Stepwise mutation of a minibinder against ribosomal protein uL24

Target, large ribosomal subunit protein uL24: MKKLNVKKDDTVVVISGKDKGKKGKVLSAFPAEERIVVQGANMVTRHRKPRKQGETGGRIEHEGTINASNVMLVCPKCGVATRVGHAMDGDKKVRVCKKCGKNID

Starting binder: GEEDIENLSAEELRELLRRMIDEFFYDEEDEEEGRFYRRAMENYTAEELREFFRLMRRWMERYR

The two are predicted to dock like this:
Amino acid sequence: MKKLNVKKDDTVVVISGKDKGKKGKVLSAFPAEERIVVQGANMVTRHRKPRKQGETGGRIEHEGTINASNVMLVCPKCGVATRVGHAMDGDKKVRVCKKCGKNID
Amino acid sequence: GEEDIENLSAEELRELLRRMIDEFFYDEEDEEEGRFYRRAMENYTAEELREFFRLMRRWMERYR
């Protein structure tokens, strides 16, 4: 299974595509598909059918998936969009910010 | 409140999520996206599935 450099609750910035420049929290990640859901990115409109006679349908917007390669992590320690490195913290692999060097996990 | 998903197994969570996905992505034009989520979640742990349930719940609450 592929692993992503970003995970749920990270703040990311979209670096390409129609949502370029948007920042948001990762709401869900799908590592095998290399896709993520980012708050406010790739907004999709859906229409709800009436469920009962006489009830009007509704309209909803929700975040669709985007490719994980289209984002960069915004480091929670220094606040800068960064690539992610890895280091060992004891026997546990952790992510580190390549800008400030601090543990992101 | 939130349903008691903390005690569900991964398979119980997948069953619950399949129903939620089918309700949320019910139109023919939405079927491909629903199929993506149904297929994707077959590979995840119970905790990952609980996280997706919370996201689906947020999305479905927007229908109100």
């Amino acid at each position: 299974m592929k692993k992503l450099n970003v995970k749920k609750d990270d703040t990311v910035v979209v670096i390409s595509g129609k949502d370029k420049g948007k920042k948001g929290k990762v709401l869900s990640a799908f590592p095998a598909e290399e896709r993520i859901v980012v708050q406010g990115a790739n907004m999709v409109t859906r229409h709800r059918k009436p469920r009962k006679q006489g009830e009007t349908g509704g309209r909803i917007e929700h975040e669709g998936t985007i490719n994980a390669s289209n984002v960069m992590l915004v480091c929670p320690k220094c606040g800068v969009a960064t690539r992610v490195g890895h280091a060992m913290d004891g026997d546990k692999k952790v992510r580190v910010c390549k800008k400030c060097g601090k543990n992101i996990d | 409140g939130e349903e008691d998903i903390e005690n569900l197994s991964a398979e119980e969570l997948r069953e619950l999520l399949r129903r939620m996905i089918d309700e949320f992505f019910y139109d023919e034009e939405d079927e491909e996206e629903g199929r993506f989520y149904r297929r994707a979640m077959e590979n995840y742990t119970a905790e990952e599935l609980r996280e997706f349930f919370r996201l689906m719940r947020r999305w479905m609450e927007r229908y109100r």

All structures and outcomes described here were predicted by computation, and binding was never measured.

Step 1. E33I with L55A ranked far below the starting design, which remained the incumbent. Binder Glu33, in helix 2, had formed a salt bridge with target Arg46, while Leu55, in helix 3, had rested against target Leu27 and Val37. The variant could not be placed reliably. Loss of the charge pair, reduced hydrophobic contact or both may have been responsible.

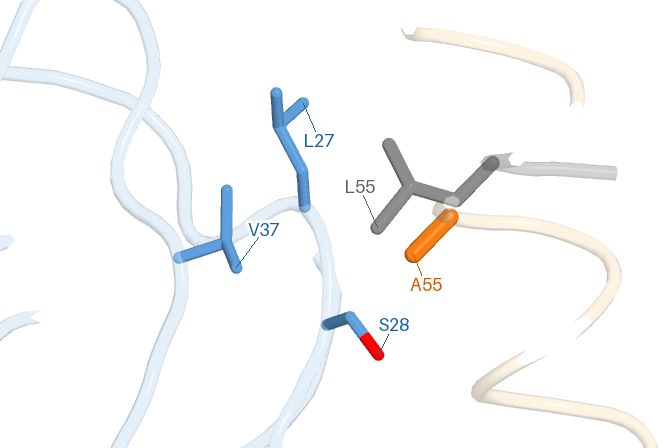
L55A beside target Leu27, Ser28 and Val37, with the old side chain in gray, the new one in orange and target residues in blue. Each close-up shows one of several predicted models, with close polar atoms joined by dashes; only those that persist from model to model count as bonds in the text.

Step 2. Y63P ranked about level with the incumbent and was not retained. Near the end of helix 3, binder Tyr63 had lain against target Arg48 and Ile60, whereas proline only grazed Arg48. The backbone of binder Met60 gained a hydrogen bond to Arg48, and other contacts lapsed, including the salt bridge from binder Arg62 to target Glu63. The tyrosine ring appeared dispensable.

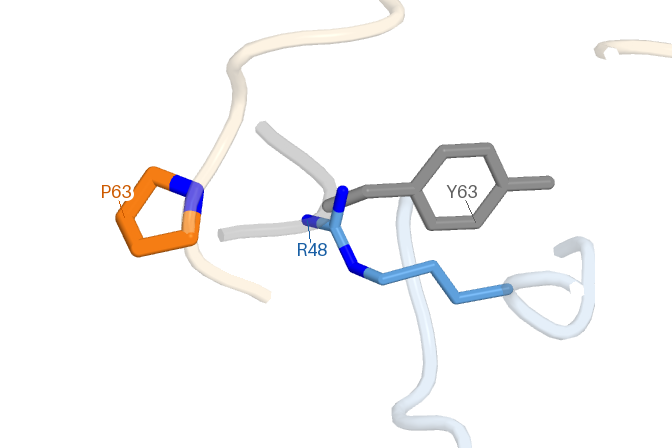
Y63P near target Arg48, with the old binder superimposed on the new pose.

Step 3. Combining E23Q and L55E lowered the ranking sharply, and both were discarded. Binder Glu23, in helix 1, had paired with target Arg51, and glutamine removed its charge. Glu55 introduced a carboxylate where leucine had met target Leu27 and Val37, plausibly a poor match for these nonpolar residues. No dependable pose emerged, and neither mutation could be blamed individually.

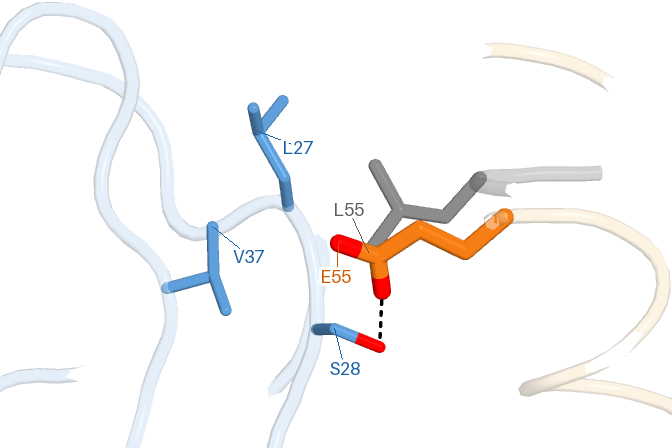
L55E with target Leu27, Ser28 and Val37.

Step 4. N43R with E51N outperformed the incumbent in silico and replaced it. In helix 2, binder Asn43 had only brushed target Met1, but the longer, positive arginine formed a salt bridge with target Glu33. In helix 3, Asn51 touched target Lys8 as glutamate had. The new charge pair offered a likely explanation, although the mutations were not tested separately.

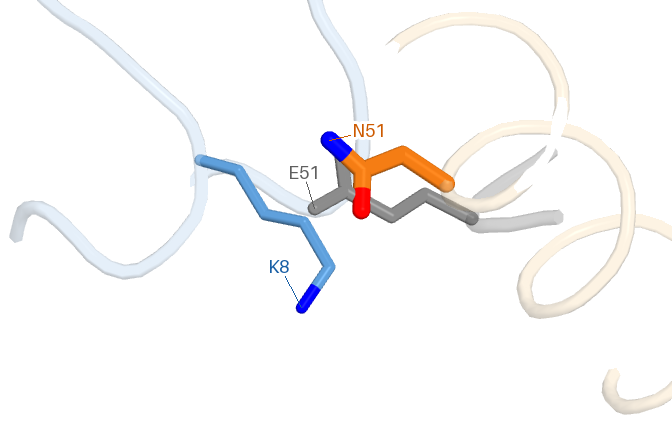
E51N next to target Lys8.

Step 5. The F25Y and R64M variant ranked lower and was dropped. In the loop after helix 1, binder Tyr25 kept the contact that phenylalanine had made with target Arg46. Terminal Met64 skimmed target Thr56, whereas arginine had lacked a steady partner. Binder Phe36 gained contact with target Phe30, but Phe24 lost a backbone hydrogen bond to target Arg48. These small shifts did not clearly explain the decline.

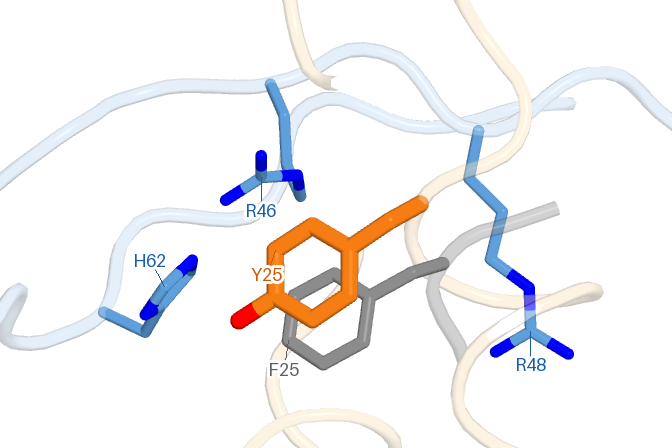
F25Y among target Arg46, Arg48 and His62.

Step 6. Y26L with Y37R underperformed by a wide margin in silico, leaving the incumbent in place. Binder Tyr26 had contacted target Arg48 and Arg51 and hydrogen-bonded to the Lys49 backbone; leucine kept only the Arg51 contact. In helix 2, Arg37 formed a salt bridge with target Glu33 but gave up tyrosine's packing against target Phe30 and Thr65. Neighboring binder Phe36 also lost target Arg35 and Thr65. The added charge pair seemingly could not offset the lost aromatic packing.

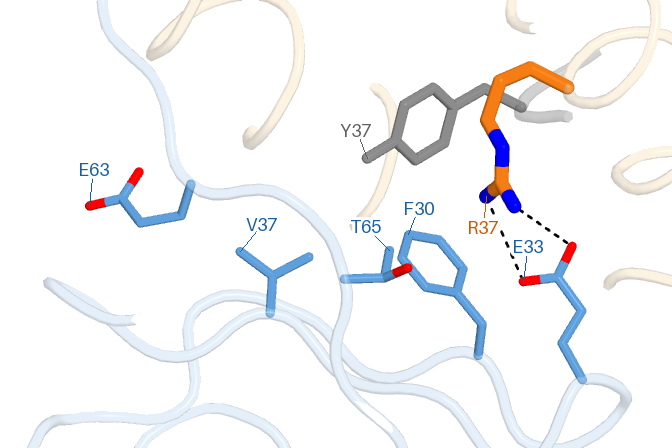
Y37R with target Phe30, Glu33, Val37, Glu63 and Thr65.

Step 7. E23W and F25D together ranked lower and were not kept. Binder Trp23 abandoned glutamate's interactions with target Arg51 for Arg48 and Ile60. Asp25 took over the Arg51 salt bridge and exchanged ring packing against target Arg46 for a backbone hydrogen bond. Binder Tyr26 lost its hold on target Arg48 and Lys49, suggesting a less favorable seating of the loop.

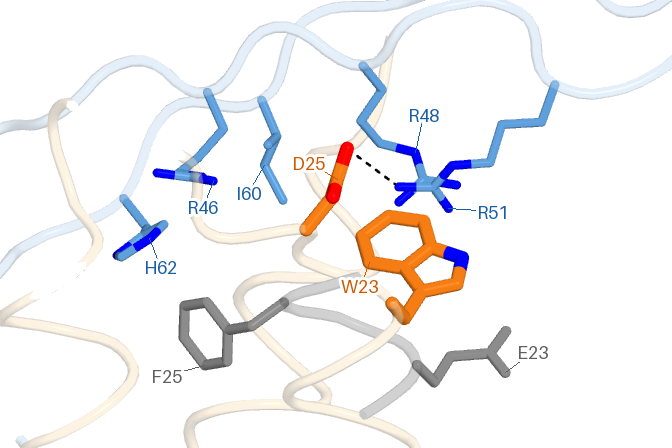
E23W and F25D with target Arg46, Arg48, Arg51, Ile60 and His62.

Step 8. A lower ranking followed F25Q with R58L, so the incumbent stood. Binder Gln25 left target Arg46, touched Lys49 and formed a main-chain hydrogen bond with His47. In helix 3, Leu58 made less contact with target Leu27 than arginine had. Binder Glu23 also lost its salt bridge to target Arg51. Every replacement of Phe25 had thus ranked lower, though always alongside another mutation.

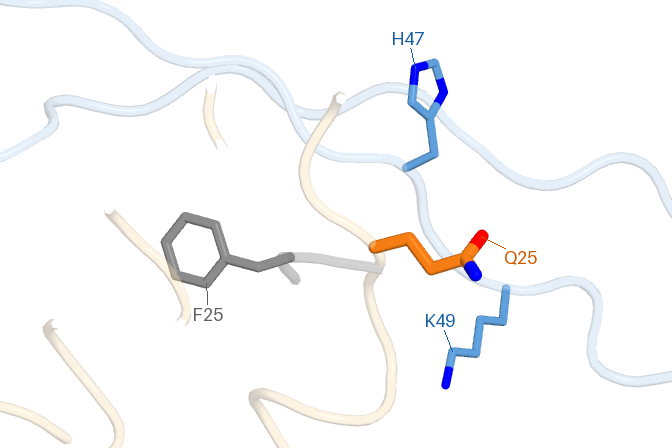
F25Q near target His47 and Lys49, with the old binder overlaid on the new pose.

Step 9. Y26F with Y63S left the ranking essentially unchanged and was not adopted. Binder Phe26 lacked tyrosine's hydrogen bond to the target Lys49 backbone but lay along His47, Arg48 and Lys49. Ser63 still reached target Arg48 and Ile60, and binder Glu23 gained a salt bridge to target Lys49. Again, position 63 seemed not to require a ring.

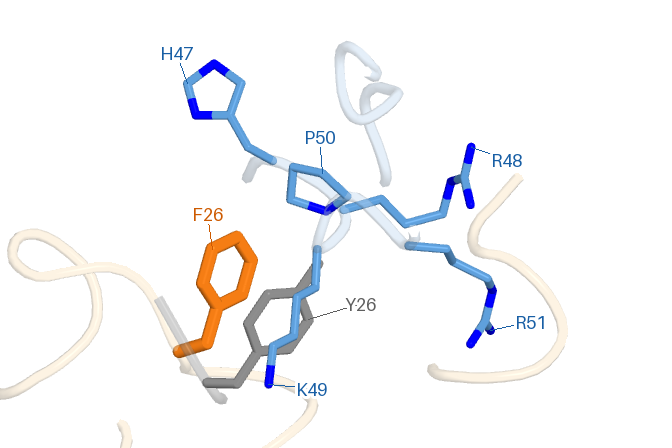
Y26F alongside target His47, Arg48, Lys49, Pro50 and Arg51.

Step 10. The E23A and R62L variant ranked on a par with the incumbent, which was kept. Binder Ala23 lost the salt bridge to target Arg51 but preserved the backbone hydrogen bond. In helix 3, Leu62 traded a salt bridge with target Glu63 for contact with His62. Neither charge pair looked essential, which pointed toward L55E as the likelier cause of the fall in step 3.

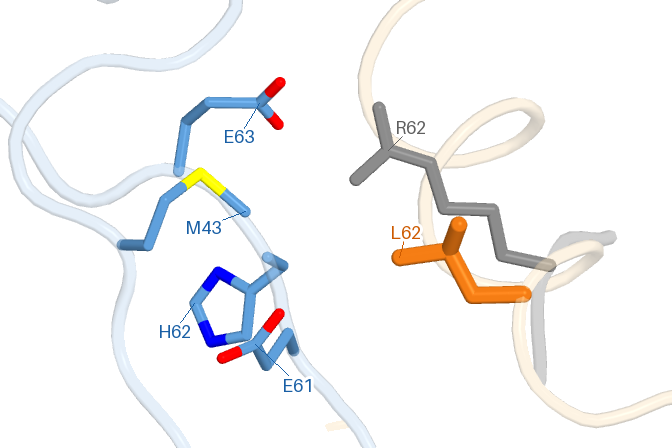
R62L with target Met43, Glu61, His62 and Glu63.

Step 11. Y26F alone ranked neither higher nor lower to any clear degree and was set aside. The binder's ring stayed against target Arg48 and Arg51, and only the hydrogen bond to the Lys49 backbone disappeared. The hydroxyl therefore appeared to contribute little.

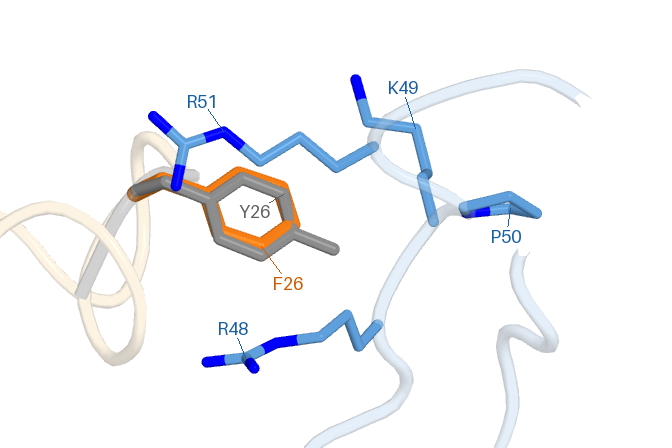
Y26F beside target Arg48, Lys49, Pro50 and Arg51.

Step 12. M41I with E48D ranked higher and became the incumbent. Binder position 41, in helix 2, had no persistent target contact as either residue. In helix 3, Glu48 had lightly touched target Met1 and Pro31, and the shorter aspartate made no steady contact. The interface did not explain the gain, which may have arisen within the binder's own fold.

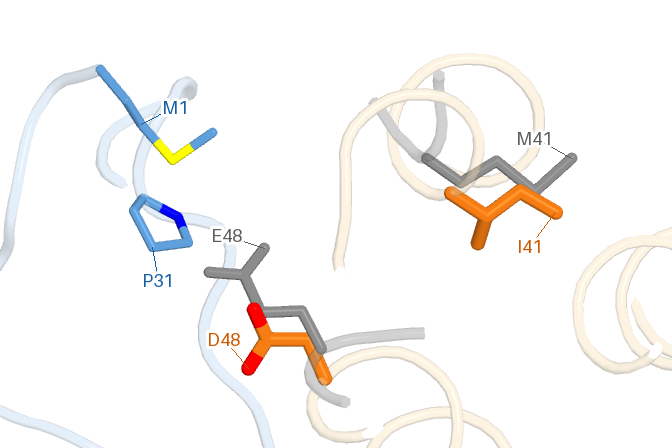
E48D and M41I, shown with target Met1 and Pro31.

Step 13. E33D with N51L underperformed in silico, and neither was carried forward. Binder Asp33 preserved the salt bridge to target Arg46 but lost glutamate's hydrogen bond and packing with His62. Leu51 still touched target Lys8. Despite added contacts from binder Phe24 and Phe25, the shorter acid may have been less suitable because it could not span both partners.

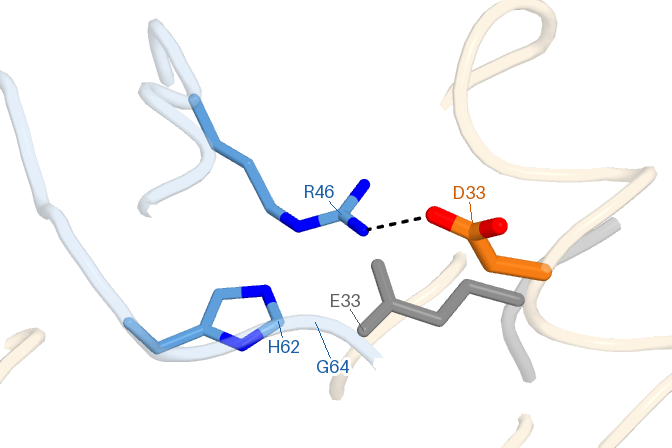
E33D near target Arg46, His62 and Gly64.

Step 14. Pairing E33I with Y44I gave a far lower ranking, and the incumbent was unchanged. Binder Glu33 had engaged target Arg46 and His62. Tyr44, in the loop before helix 3, had covered target Phe30 and Pro31 and hydrogen-bonded to target Glu33. Isoleucine could supply none of these polar interactions, and the pose became uncertain. Recurrence of the step 1 result cast suspicion on E33I without isolating it.

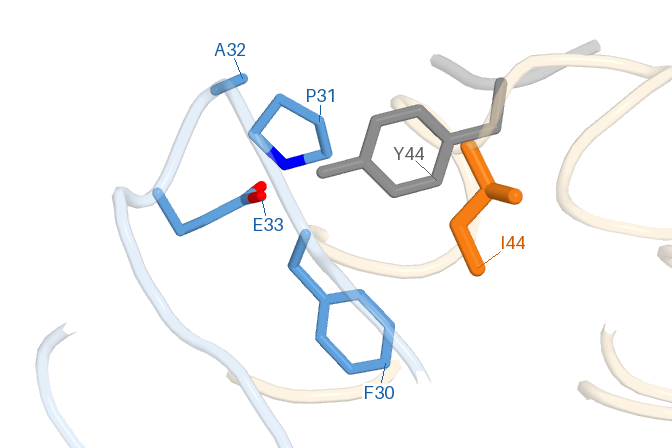
Y44I with target Phe30, Pro31, Ala32 and Glu33, the variant superimposed on the earlier design's pose.

Step 15. Y44L ranked far higher and was adopted as the incumbent. Binder Leu44 kept the contact with target Phe30 but relinquished Pro31 and the hydrogen bond to target Glu33, while binder Phe36 lost target Thr65. These losses did not account for the improvement. Leucine may simply have fitted better beside Phe30, and tyrosine's hydrogen bond was evidently unnecessary in the model.

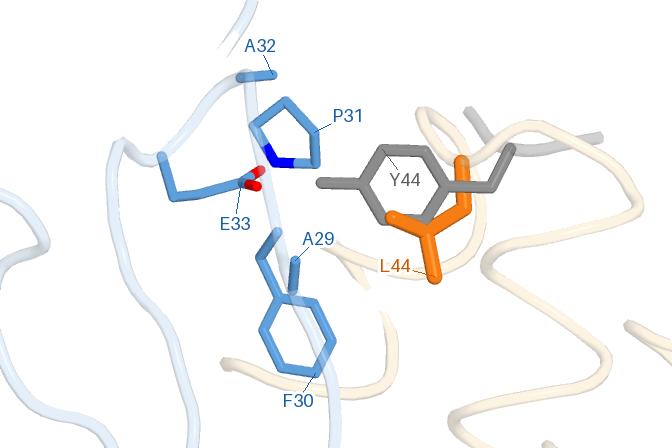
Y44L with target Ala29, Phe30, Pro31, Ala32 and Glu33.

Step 16. R43W ranked about the same as the incumbent and was not taken up. Binder Trp43 maintained arginine's contact with target Ala32 but could not form the salt bridge to target Glu33. Side-chain reach may therefore have mattered as much as charge, tempering the interpretation of step 4.

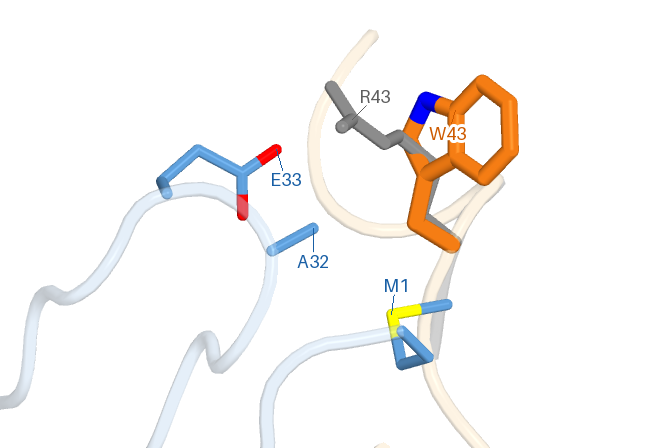
R43W near target Met1, Ala32 and Glu33.

The best design carried M41I, N43R, Y44L, E48D and E51N. It ranked far higher than the start, and its interface was predicted with confidence.

Final binder: GEEDIENLSAEELRELLRRMIDEFFYDEEDEEEGRFYRRAIERLTAEDLRNFFRLMRRWMERYR

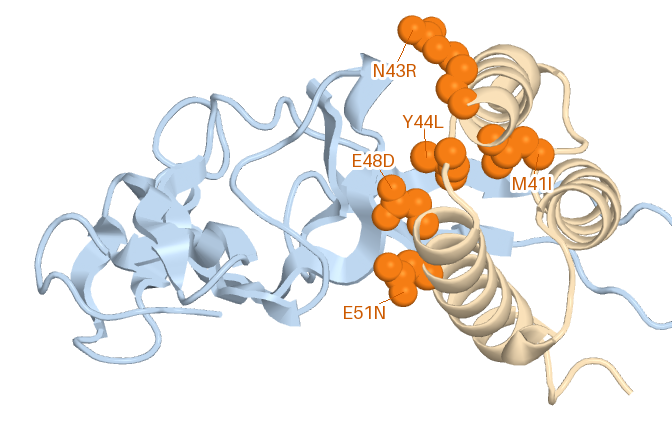
The final complex, with the target in pale blue, the binder in pale orange and side chains differing from the start as orange spheres.

Overall, the predictions favored nonpolar cover for target Phe30, supplied by binder Tyr37, Ala40, Leu44 and Phe52, and for target Leu27 and Val37, supplied by Leu55. Leucine in place of tyrosine at position 44 was the only gain traced to a single mutation. Around target Arg46, Arg48 and His62, the favored binder combined acids with rings: Asp30, a glutamate at 33 long enough to reach both Arg46 and His62, Phe24, Phe25, Trp59, and either tyrosine or phenylalanine at 26. Binder position 43 accepted arginine or tryptophan beside target Ala32, and positions 23, 62 and 63 tolerated substitution.

The predictions argued against shortening or neutralizing binder Glu33, shrinking or charging Leu55, replacing Phe25, and removing the rings at 26 and 37, although each warning came from paired mutations. Extra salt bridges and hydrogen bonds were not a dependable route to a higher ranking.